Researcher: The target is a phage head closure protein from Bacteroidaceae, and the binder is an antibody Fv, numbered sequentially along each chain.

Target: MQAGLLRDWVEIQQETVERDQLGGETRKWETILRTRARIQDKSGDLKEENREAVFTAIKNVSIRYRPGITRNMRLAWGGENYRILSIDRNRKNMSWDIKCELINE

Starting design: VH: QVQLVQSGAEVKKPGSSVKVSCKASGGTLGNYPLSWVRQAPGQGLEWMGGIISSLGRTNYAQKFQGRVTITADESTSTAYMELSSLRSEDTAVYYCARQDDGDDDDDDDDFEWKVIWGQGTTVTVSS VL: QSALTQPASVSASPGQSITISCTGTSSDGEEFDVISWYQQHPGKAPKLLIFDDDDRPSGVSHRFSGSKSGNTASLTISGLQAEDEADYYCSSYLLILYQVFGTGTKVTVL

Here is the predicted structure of the unmutated complex.
């Protein structure tokens, strides 16, 4: 992967579960990695009625390979949070290719 | 090329503390995980903990929680590991090891993930 | 905490092939996803041989190969040479800042 294509910064986050003395659970997302990324709106030959909404909600994200990134993590970028749909190793580029979708809260 | 240069050997008494340094020469600590790994004489490698200095994030192996503190100084590109309440079984060689992705120039075709190791620091704990 | 178990020792004659196993044990159902292998000669820091289960860094001999099936990873050294006499460790990152090493295997060249 060309370094010049990694123009954005993303945060990879992991959910942390804390339990209090009364058995209550607090869940929060913590940034565990901040890395450069190539971010692209999903593109392709989409002929669905909501094609434009799909492009704004789906991102294809490439980051440099590092071990320890799993599907139960999420991406933060541009003030928004994204659920990971898939993580695929790109051996040619030594990268992770991540498909993710905007989380509407 | 980045090299990890560690502080010299130390002899300590039980109950004391040791602080080992690990300097990234020719580079920075940055966003790359840096780990501390020890090896007692004749024994295997044991992960103690790690840091991502740009995030201020640390994590420790449960065995060392409460006795180990890992810090970093970005201005000197140096990480530190301090182990307190030393015992004889803490006698070991202590290594730092940092992930690297080969991003030292703009040649993306040679991008490669690797791990850089320091030379090791011998800590001897004896009465 | 998960553990990676290796045989304590393996020996073979020059020119033979050996395989070192690395078996994961999960205490809470976690899977070992990505395995690395390290070579360590006496008095030296470990050296990365294999990452991402079967990728070989540049400069590492093609005599070293990695594989993984289920909870077992394997390092194969073909055409065993005297300089291959060393300790070998598998390793996995369970989290970005959480690493586990295998128990280690001493390879003796007869």
């Amino acid at each position: 992967m060309q370094a010049g294509l990694l123009r954005d910064w993303v945060e990879i986050q992991q959910e942390t579960v804390e339990r209090d003395q009364l058995g209550g659970e607090t869940r929060k997302w913590e940034t565990i990695l901040r890395t450069r990324a190539r971010i692209q709106d999903k593109s392709g030959d989409l002929k669905e009625e909501n094609r434009e909404a799909v492009f704004t909600a789906i991102k294809n994200v490439s980051i440099r390979y590092r071990p320890g990134i799993t599907r139960n993590m999420r991406l933060a970028w541009g003030g928004e949070n994204y659920r990971i749909l898939s993580i695929d190793r790109n051996r040619k580029n030594m990268s992770w290719d991540i498909k993710c979708e905007l989380i509407n809260e | 090329q980045v090299q990890l240069v560690q502080s010299g050997a130390e002899v300590k008494k039980p109950g004391s503390s040791v602080k080992v340094s690990c300097k990234a020469s020719g580079g920075t600590l940055g966003n790359y995980p840096l780990s501390w790994v020890r090896q007692a004489p004749g024994q295997g490698l044991e992960w103690m903990g790690g840091i991502i200095s740009s995030l201020g994030r640390t994590n420790y192996a449960q065995k060392f929680q409460g006795r180990v503190t890992i810090t970093a100084d970005e201005s000197t590109s140096t990480a530190y590991m301090e182990l307190s309440s030393l015992r004889s079984e803490d006698t070991a060689v202590y290594y730092c090891a940092r992930q690297d992705d080969g991003d030292d120039d703009d040649d993306d075709d040679d991008f490669e993930w690797k791990v850089i190791w320091g030379q090791g620091t011998t800590v001897t704990v004896s009465s | 905490q998960s553990a990676l178990t290796q045989p304590a020792s393996v020996s073979a004659s020059p020119g033979q092939s050996i395989t070192i196993s690395c078996t994961g044990t999960s205490s809470d159902g976690e899977e070992f996803d990505v395995i690395s292998w390290y070579q360590q000669h006496p008095g030296k820091a470990p050296k990365l041989l294999i990452f991402d289960d079967d990728d070989r860094p540049s400069g590492v001999s093609h005599r070293f190969s990695g594989s993984k099936s289920g909870n077992t990873a394997s390092l194969t050294i073909s055409g065993l040479q005297a300089e291959d006499e060393a300790d070998y460790y598998c390793s996995s990152y369970l989290l970005i800042l959480y690493q586990v090493f295998g128990t280690g295997t001493k390879v003796t060249v007869l």

How does it sit?

Modeller: All structures and outcomes here are computed predictions, with nothing measured at the bench. Heavy-chain L55 and R57 lie along target residues E30 to R34, while heavy-chain D101 and D103 pair with the target's R64. Light-chain D52, D54 and D55 form salt bridges in the target's R89 and R91 patch, and light-chain Y93 rests on its P67. This design is our first template, the one mutations are made on and compared against.

Researcher: Heavy-chain K114 has no lasting contact with the target. What does K114N do?

Modeller: Predicted binding is essentially unchanged. Asparagine makes no lasting contact either, which probably explains it.

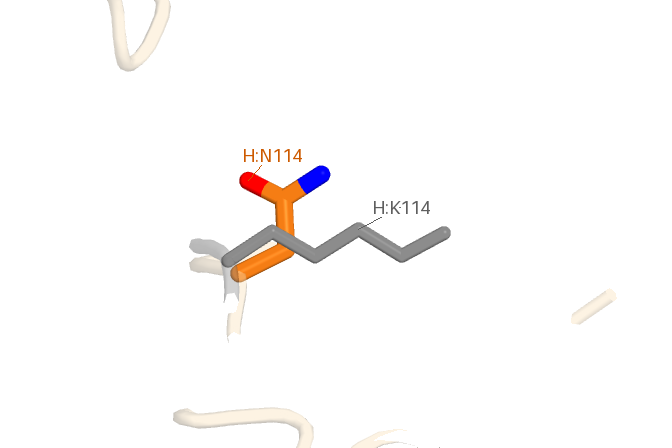
Heavy-chain K114N has no target residue close enough to draw; close-ups show old side chains in gray, new ones in orange and target residues in blue. In every panel, a dashed line is a polar contact in that particular model; some don't hold up in repeat predictions, and the text doesn't count them.

Researcher: What about heavy-chain R57F with D103N? R57 pairs with the target's E30 and hydrogen-bonds to its T31 backbone, while D103 pairs with its R64.

Modeller: That candidate is a far poorer predicted binder. It has no reliable placement on the target, so there are no new contacts to describe. Losing two charge pairs at once may be responsible, but their effects cannot be separated.

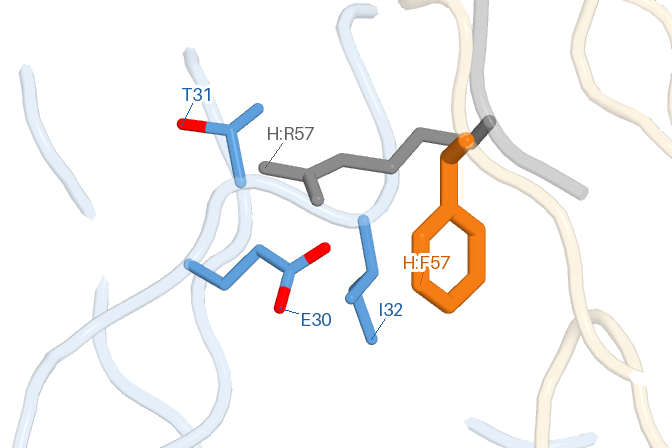
Heavy-chain R57F, with target E30, T31 and I32.

Researcher: Heavy-chain D106, in CDR-H3, makes no steady target contact. How does D106P fare?

Modeller: It is a far better predicted binder and becomes the template. Proline lies against the target's R36 and forms a backbone hydrogen bond with its G4. Heavy-chain G102 now bonds to target R64, and heavy-chain D103 turns to target T35, though some earlier contacts with R64 and R66 go. Removing one charge from a crowded run of aspartates may let the loop settle differently.

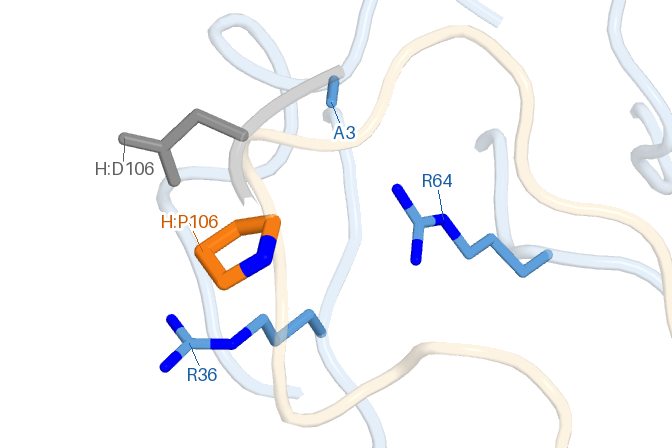
Heavy-chain D106P, with the old binder laid onto the new pose, and target A3, R36 and R64.

Researcher: And heavy-chain D101N with light-chain D54E? In this template D101 has a salt bridge to target R66, and D54 has one to target R91.

Modeller: Together they give a better predicted binder, our new template. N101 gives up its salt bridge but packs against R64 and hydrogen-bonds to it and to the target's Y65 backbone. An amide can donate hydrogen bonds, which a carboxylate cannot. The longer E54 keeps its salt bridge and also lies along R91. Either mutation could account for the gain.

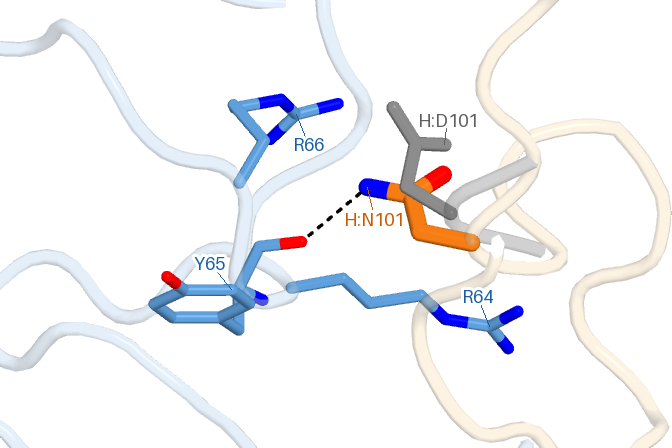
Heavy-chain D101N, with target R64, Y65 and R66.

Researcher: Take heavy-chain N101D with D103W. N101 holds target R64 and Y65, while D103 hydrogen-bonds to target T35 and R36 and pairs with R66.

Modeller: The result is a much poorer predicted binder. The pose shifts, and tryptophan lies against target S62, I63, R64 and S95. D101 regains the R66 salt bridge, but heavy-chain G102 and D108 lose their backbone bonds to R64. Bulk at 103 plausibly disrupts the polar network, although the reversal at 101 may contribute.

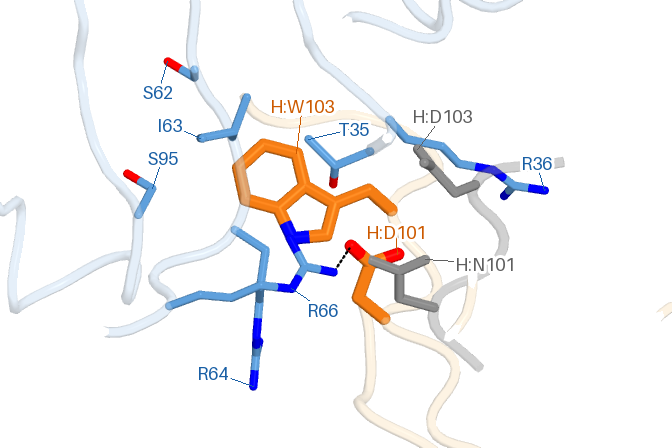
Heavy-chain D103W and N101D, with the old binder laid onto the new pose, and target T35, R36, S62, I63, R64, R66 and S95.

Researcher: Heavy-chain F111 rests against target M1, R64 and M94. What happens with F111V?

Modeller: The candidate is predicted to bind about as well as the template. Valine only grazes R64, so the ring's packing seems to add little.

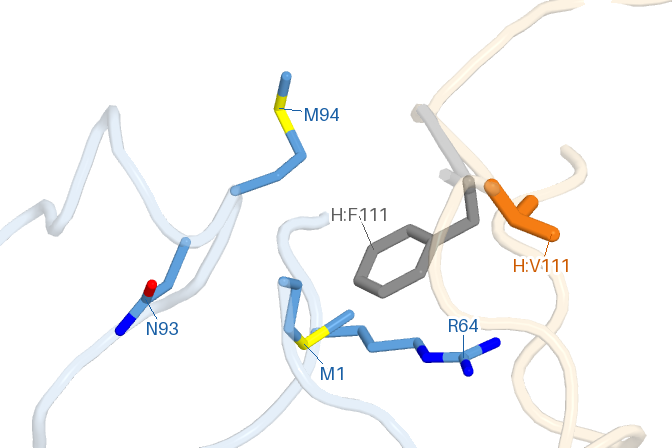
Heavy-chain F111V, with target M1, R64, N93 and M94.

Researcher: And heavy-chain F111Y, replacing that same phenylalanine?

Modeller: It comes out level in predicted binding. Tyrosine keeps the R64 and M94 contacts, loses M1, and hydrogen-bonds to the target's N93 backbone. An extra hydrogen bond need not help, perhaps because it merely replaces one with water.

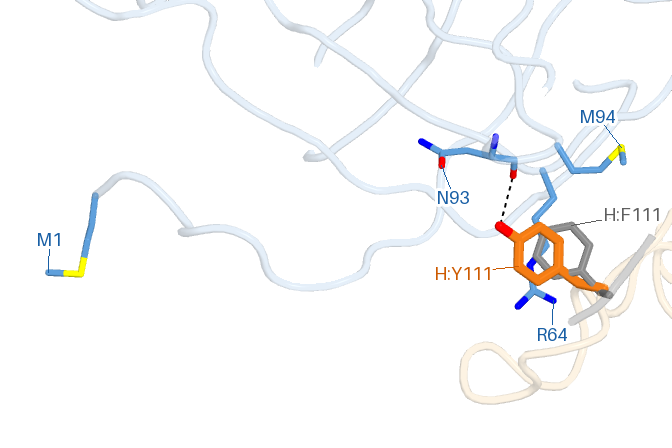
Heavy-chain F111Y, with target M1, R64, N93 and M94.

Researcher: How about light-chain E30L with D52E? E30 has no steady target contact. D52 packs against target Y65 and R89, pairs with R89 and R91, and makes a backbone bond to R91.

Modeller: This pair makes a poorer predicted binder. L30 stays clear of the target. E52 keeps both salt bridges but loses the backbone bond, and light-chain E54 stops packing against R91. The extra length may fit badly, though an indirect effect of L30 is possible.

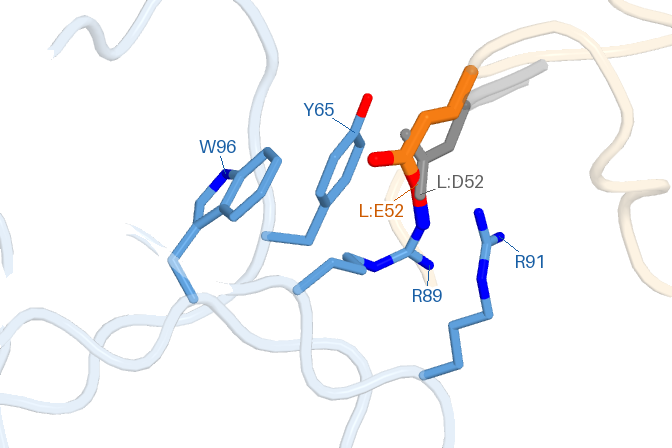
Light-chain D52E, with target Y65, R89, R91 and W96.

Researcher: Light-chain Y93 sits against target P67. What of Y93D?

Modeller: It too is a poorer predicted binder. Aspartate still touches P67, but a small charged group is probably a weak substitute for an aromatic face against a proline ring. Heavy-chain N101 also trades its bonds to target R64 and Y65 for one to R66, and heavy-chain D103 loses a bond to R36.

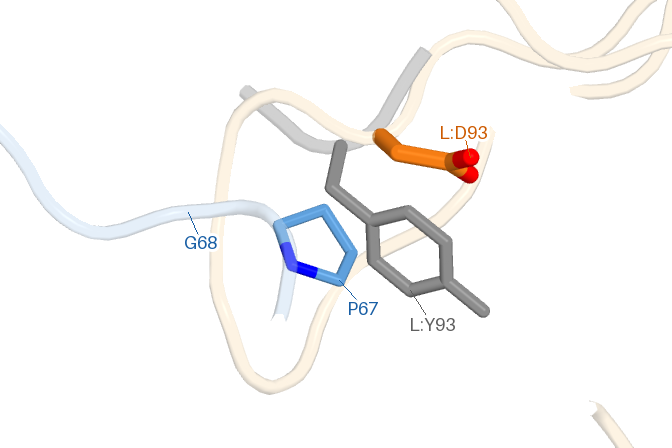
Light-chain Y93D, with target P67 and G68.

Researcher: What does heavy-chain F111G do, removing the side chain that meets target M1, R64 and M94?

Modeller: Predicted binding holds steady. Glycine only brushes R64 and M94, which strengthens the inference that this side chain is dispensable.

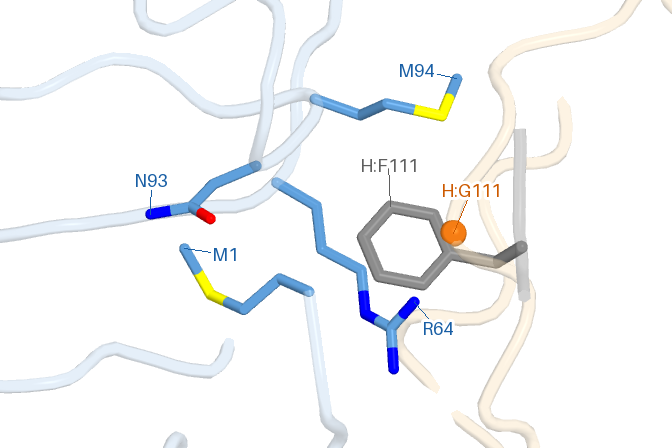
Heavy-chain F111G, with target M1, R64, N93 and M94.

Researcher: Heavy-chain P106 packs against target R36 and has the backbone bond to G4. How does P106A compare?

Modeller: There is no real difference in predicted binding. Alanine keeps the R36 contact without the G4 bond. The earlier gain therefore seems to come from replacing aspartate with a small nonpolar residue, more than from proline's rigidity.

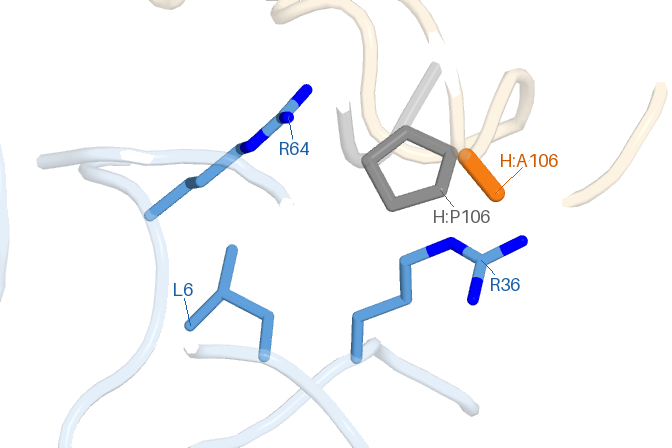
Heavy-chain P106A, with target L6, R36 and R64.

Researcher: Heavy-chain I52 only skims target I32 and L33. And I52L?

Modeller: It is an equally good predicted binder, more or less. Leucine packs against L33, while heavy-chain N31 stops packing against target R34, possibly an even trade.

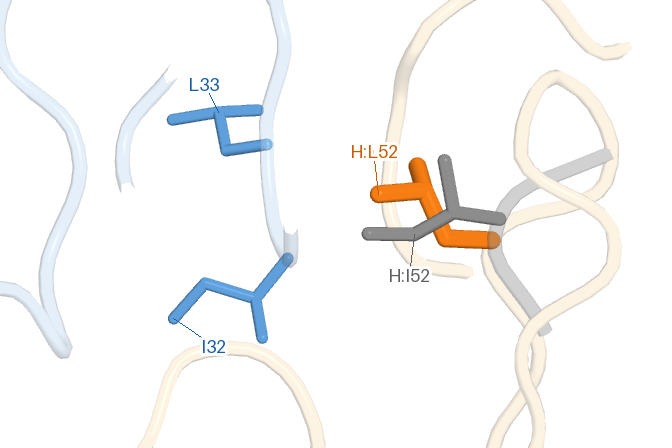
Heavy-chain I52L, with target I32 and L33.

Researcher: Consider heavy-chain R57N with D108E. R57 pairs with target E30, and D108 bonds to target R64 through its backbone.

Modeller: The prediction stays on a par with the template. N57 hydrogen-bonds to the target's I32 backbone instead, and E108 keeps the bond to R64. The E30 salt bridge looks optional here. That casts some suspicion on D103N in the earlier R57F pair, though phenylalanine may behave unlike asparagine.

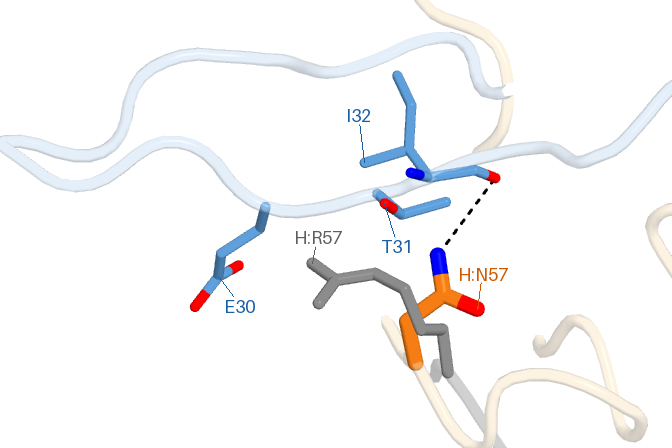
Heavy-chain R57N, with target E30, T31 and I32.

Researcher: What about heavy-chain F111Y with light-chain V34Y? F111 meets target M1, R64 and M94, and V34 touches target P67.

Modeller: The candidate is neither a better nor a poorer predicted binder. Y111 adds bonds to the target's N93 and M94 backbone. Y34 spreads over target Y65, P67, G68 and W96 and bonds to the I69 backbone. However, heavy-chain N101 and light-chain D52 and I96 lose backbone bonds, so gains and losses may cancel.

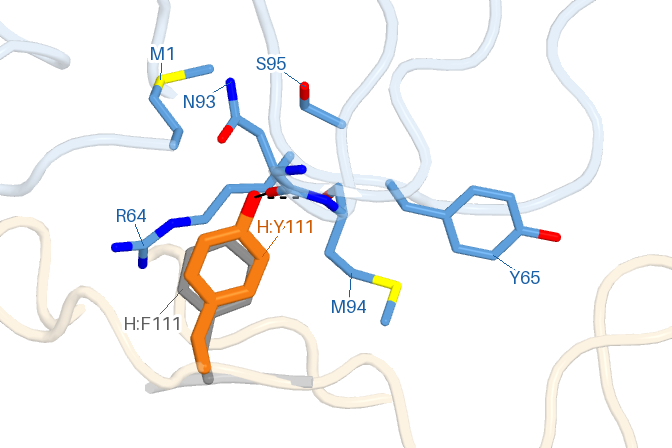
Heavy-chain F111Y, with target M1, R64, Y65, N93, M94 and S95.

Researcher: Heavy-chain D109 hardly reaches target A3. What does D109Q do?

Modeller: It leaves predicted binding much as it is. Glutamine is just as marginal against A3, so removing an acid from this loop does not seem to help everywhere.

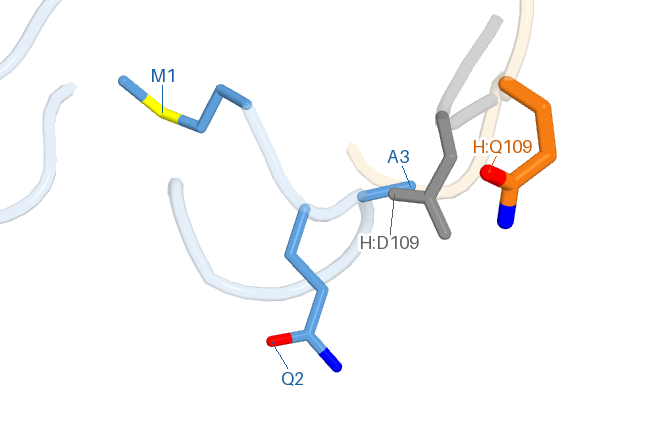
Heavy-chain D109Q, with target M1, Q2 and A3.

Researcher: And heavy-chain I52Y with light-chain Y93I? I52 grazes target I32 and L33, and Y93 rests on target P67.

Modeller: These yield a poorer predicted binder. Y52 packs against L33 and bonds to the target's R34 backbone, and I93 still touches P67, but contacts with R34, R64 and R91 slip elsewhere. Losing the aromatic ring at 93 would fit the Y93D result, although bulk at 52 could also be responsible.

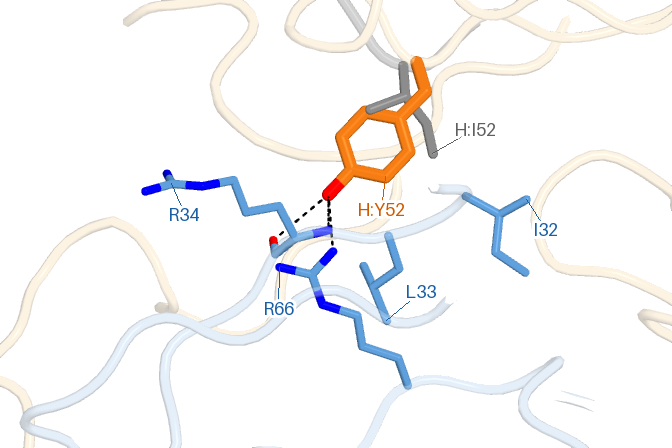
Heavy-chain I52Y, with target I32, L33, R34 and R66.

Researcher: Which design comes out best overall?

Modeller: The template carrying heavy-chain D101N and D106P and light-chain D54E. It is a far better predicted binder than the start, with a confidently modelled interface.

Final design: VH: QVQLVQSGAEVKKPGSSVKVSCKASGGTLGNYPLSWVRQAPGQGLEWMGGIISSLGRTNYAQKFQGRVTITADESTSTAYMELSSLRSEDTAVYYCARQDNGDDDPDDDDFEWKVIWGQGTTVTVSS VL: QSALTQPASVSASPGQSITISCTGTSSDGEEFDVISWYQQHPGKAPKLLIFDDEDRPSGVSHRFSGSKSGNTASLTISGLQAEDEADYYCSSYLLILYQVFGTGTKVTVL

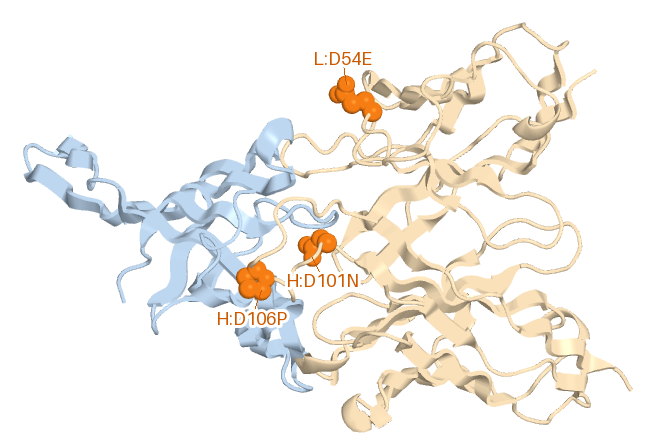
The whole final complex, with the target in pale blue, the binder in pale orange and side chains that differ from the start as orange spheres.

Researcher: So what does this target want from a binder?

Modeller: The predictions favor a CDR-H3 that hydrogen-bonds across target T35, R36 and R64 to R66. That means proline or alanine at heavy-chain 106 and, on evidence from paired mutations only, asparagine at 101 and aspartate at 103. They favor tyrosine at light-chain 93 against target P67. Acids at light-chain 52, 54 and 55 meet target R89 and R91, while heavy-chain L55 and light-chain I96 cover target I32 and L33, though these last three positions are never varied.

Heavy-chain 109, 111 and 114 tolerate the changes tried. Avoid aspartate at heavy-chain 106 or light-chain 93, and be wary of bulk at heavy-chain 103 or extra length at light-chain 52. Added contacts alone do not assure better predicted binding, especially when they displace existing backbone hydrogen bonds.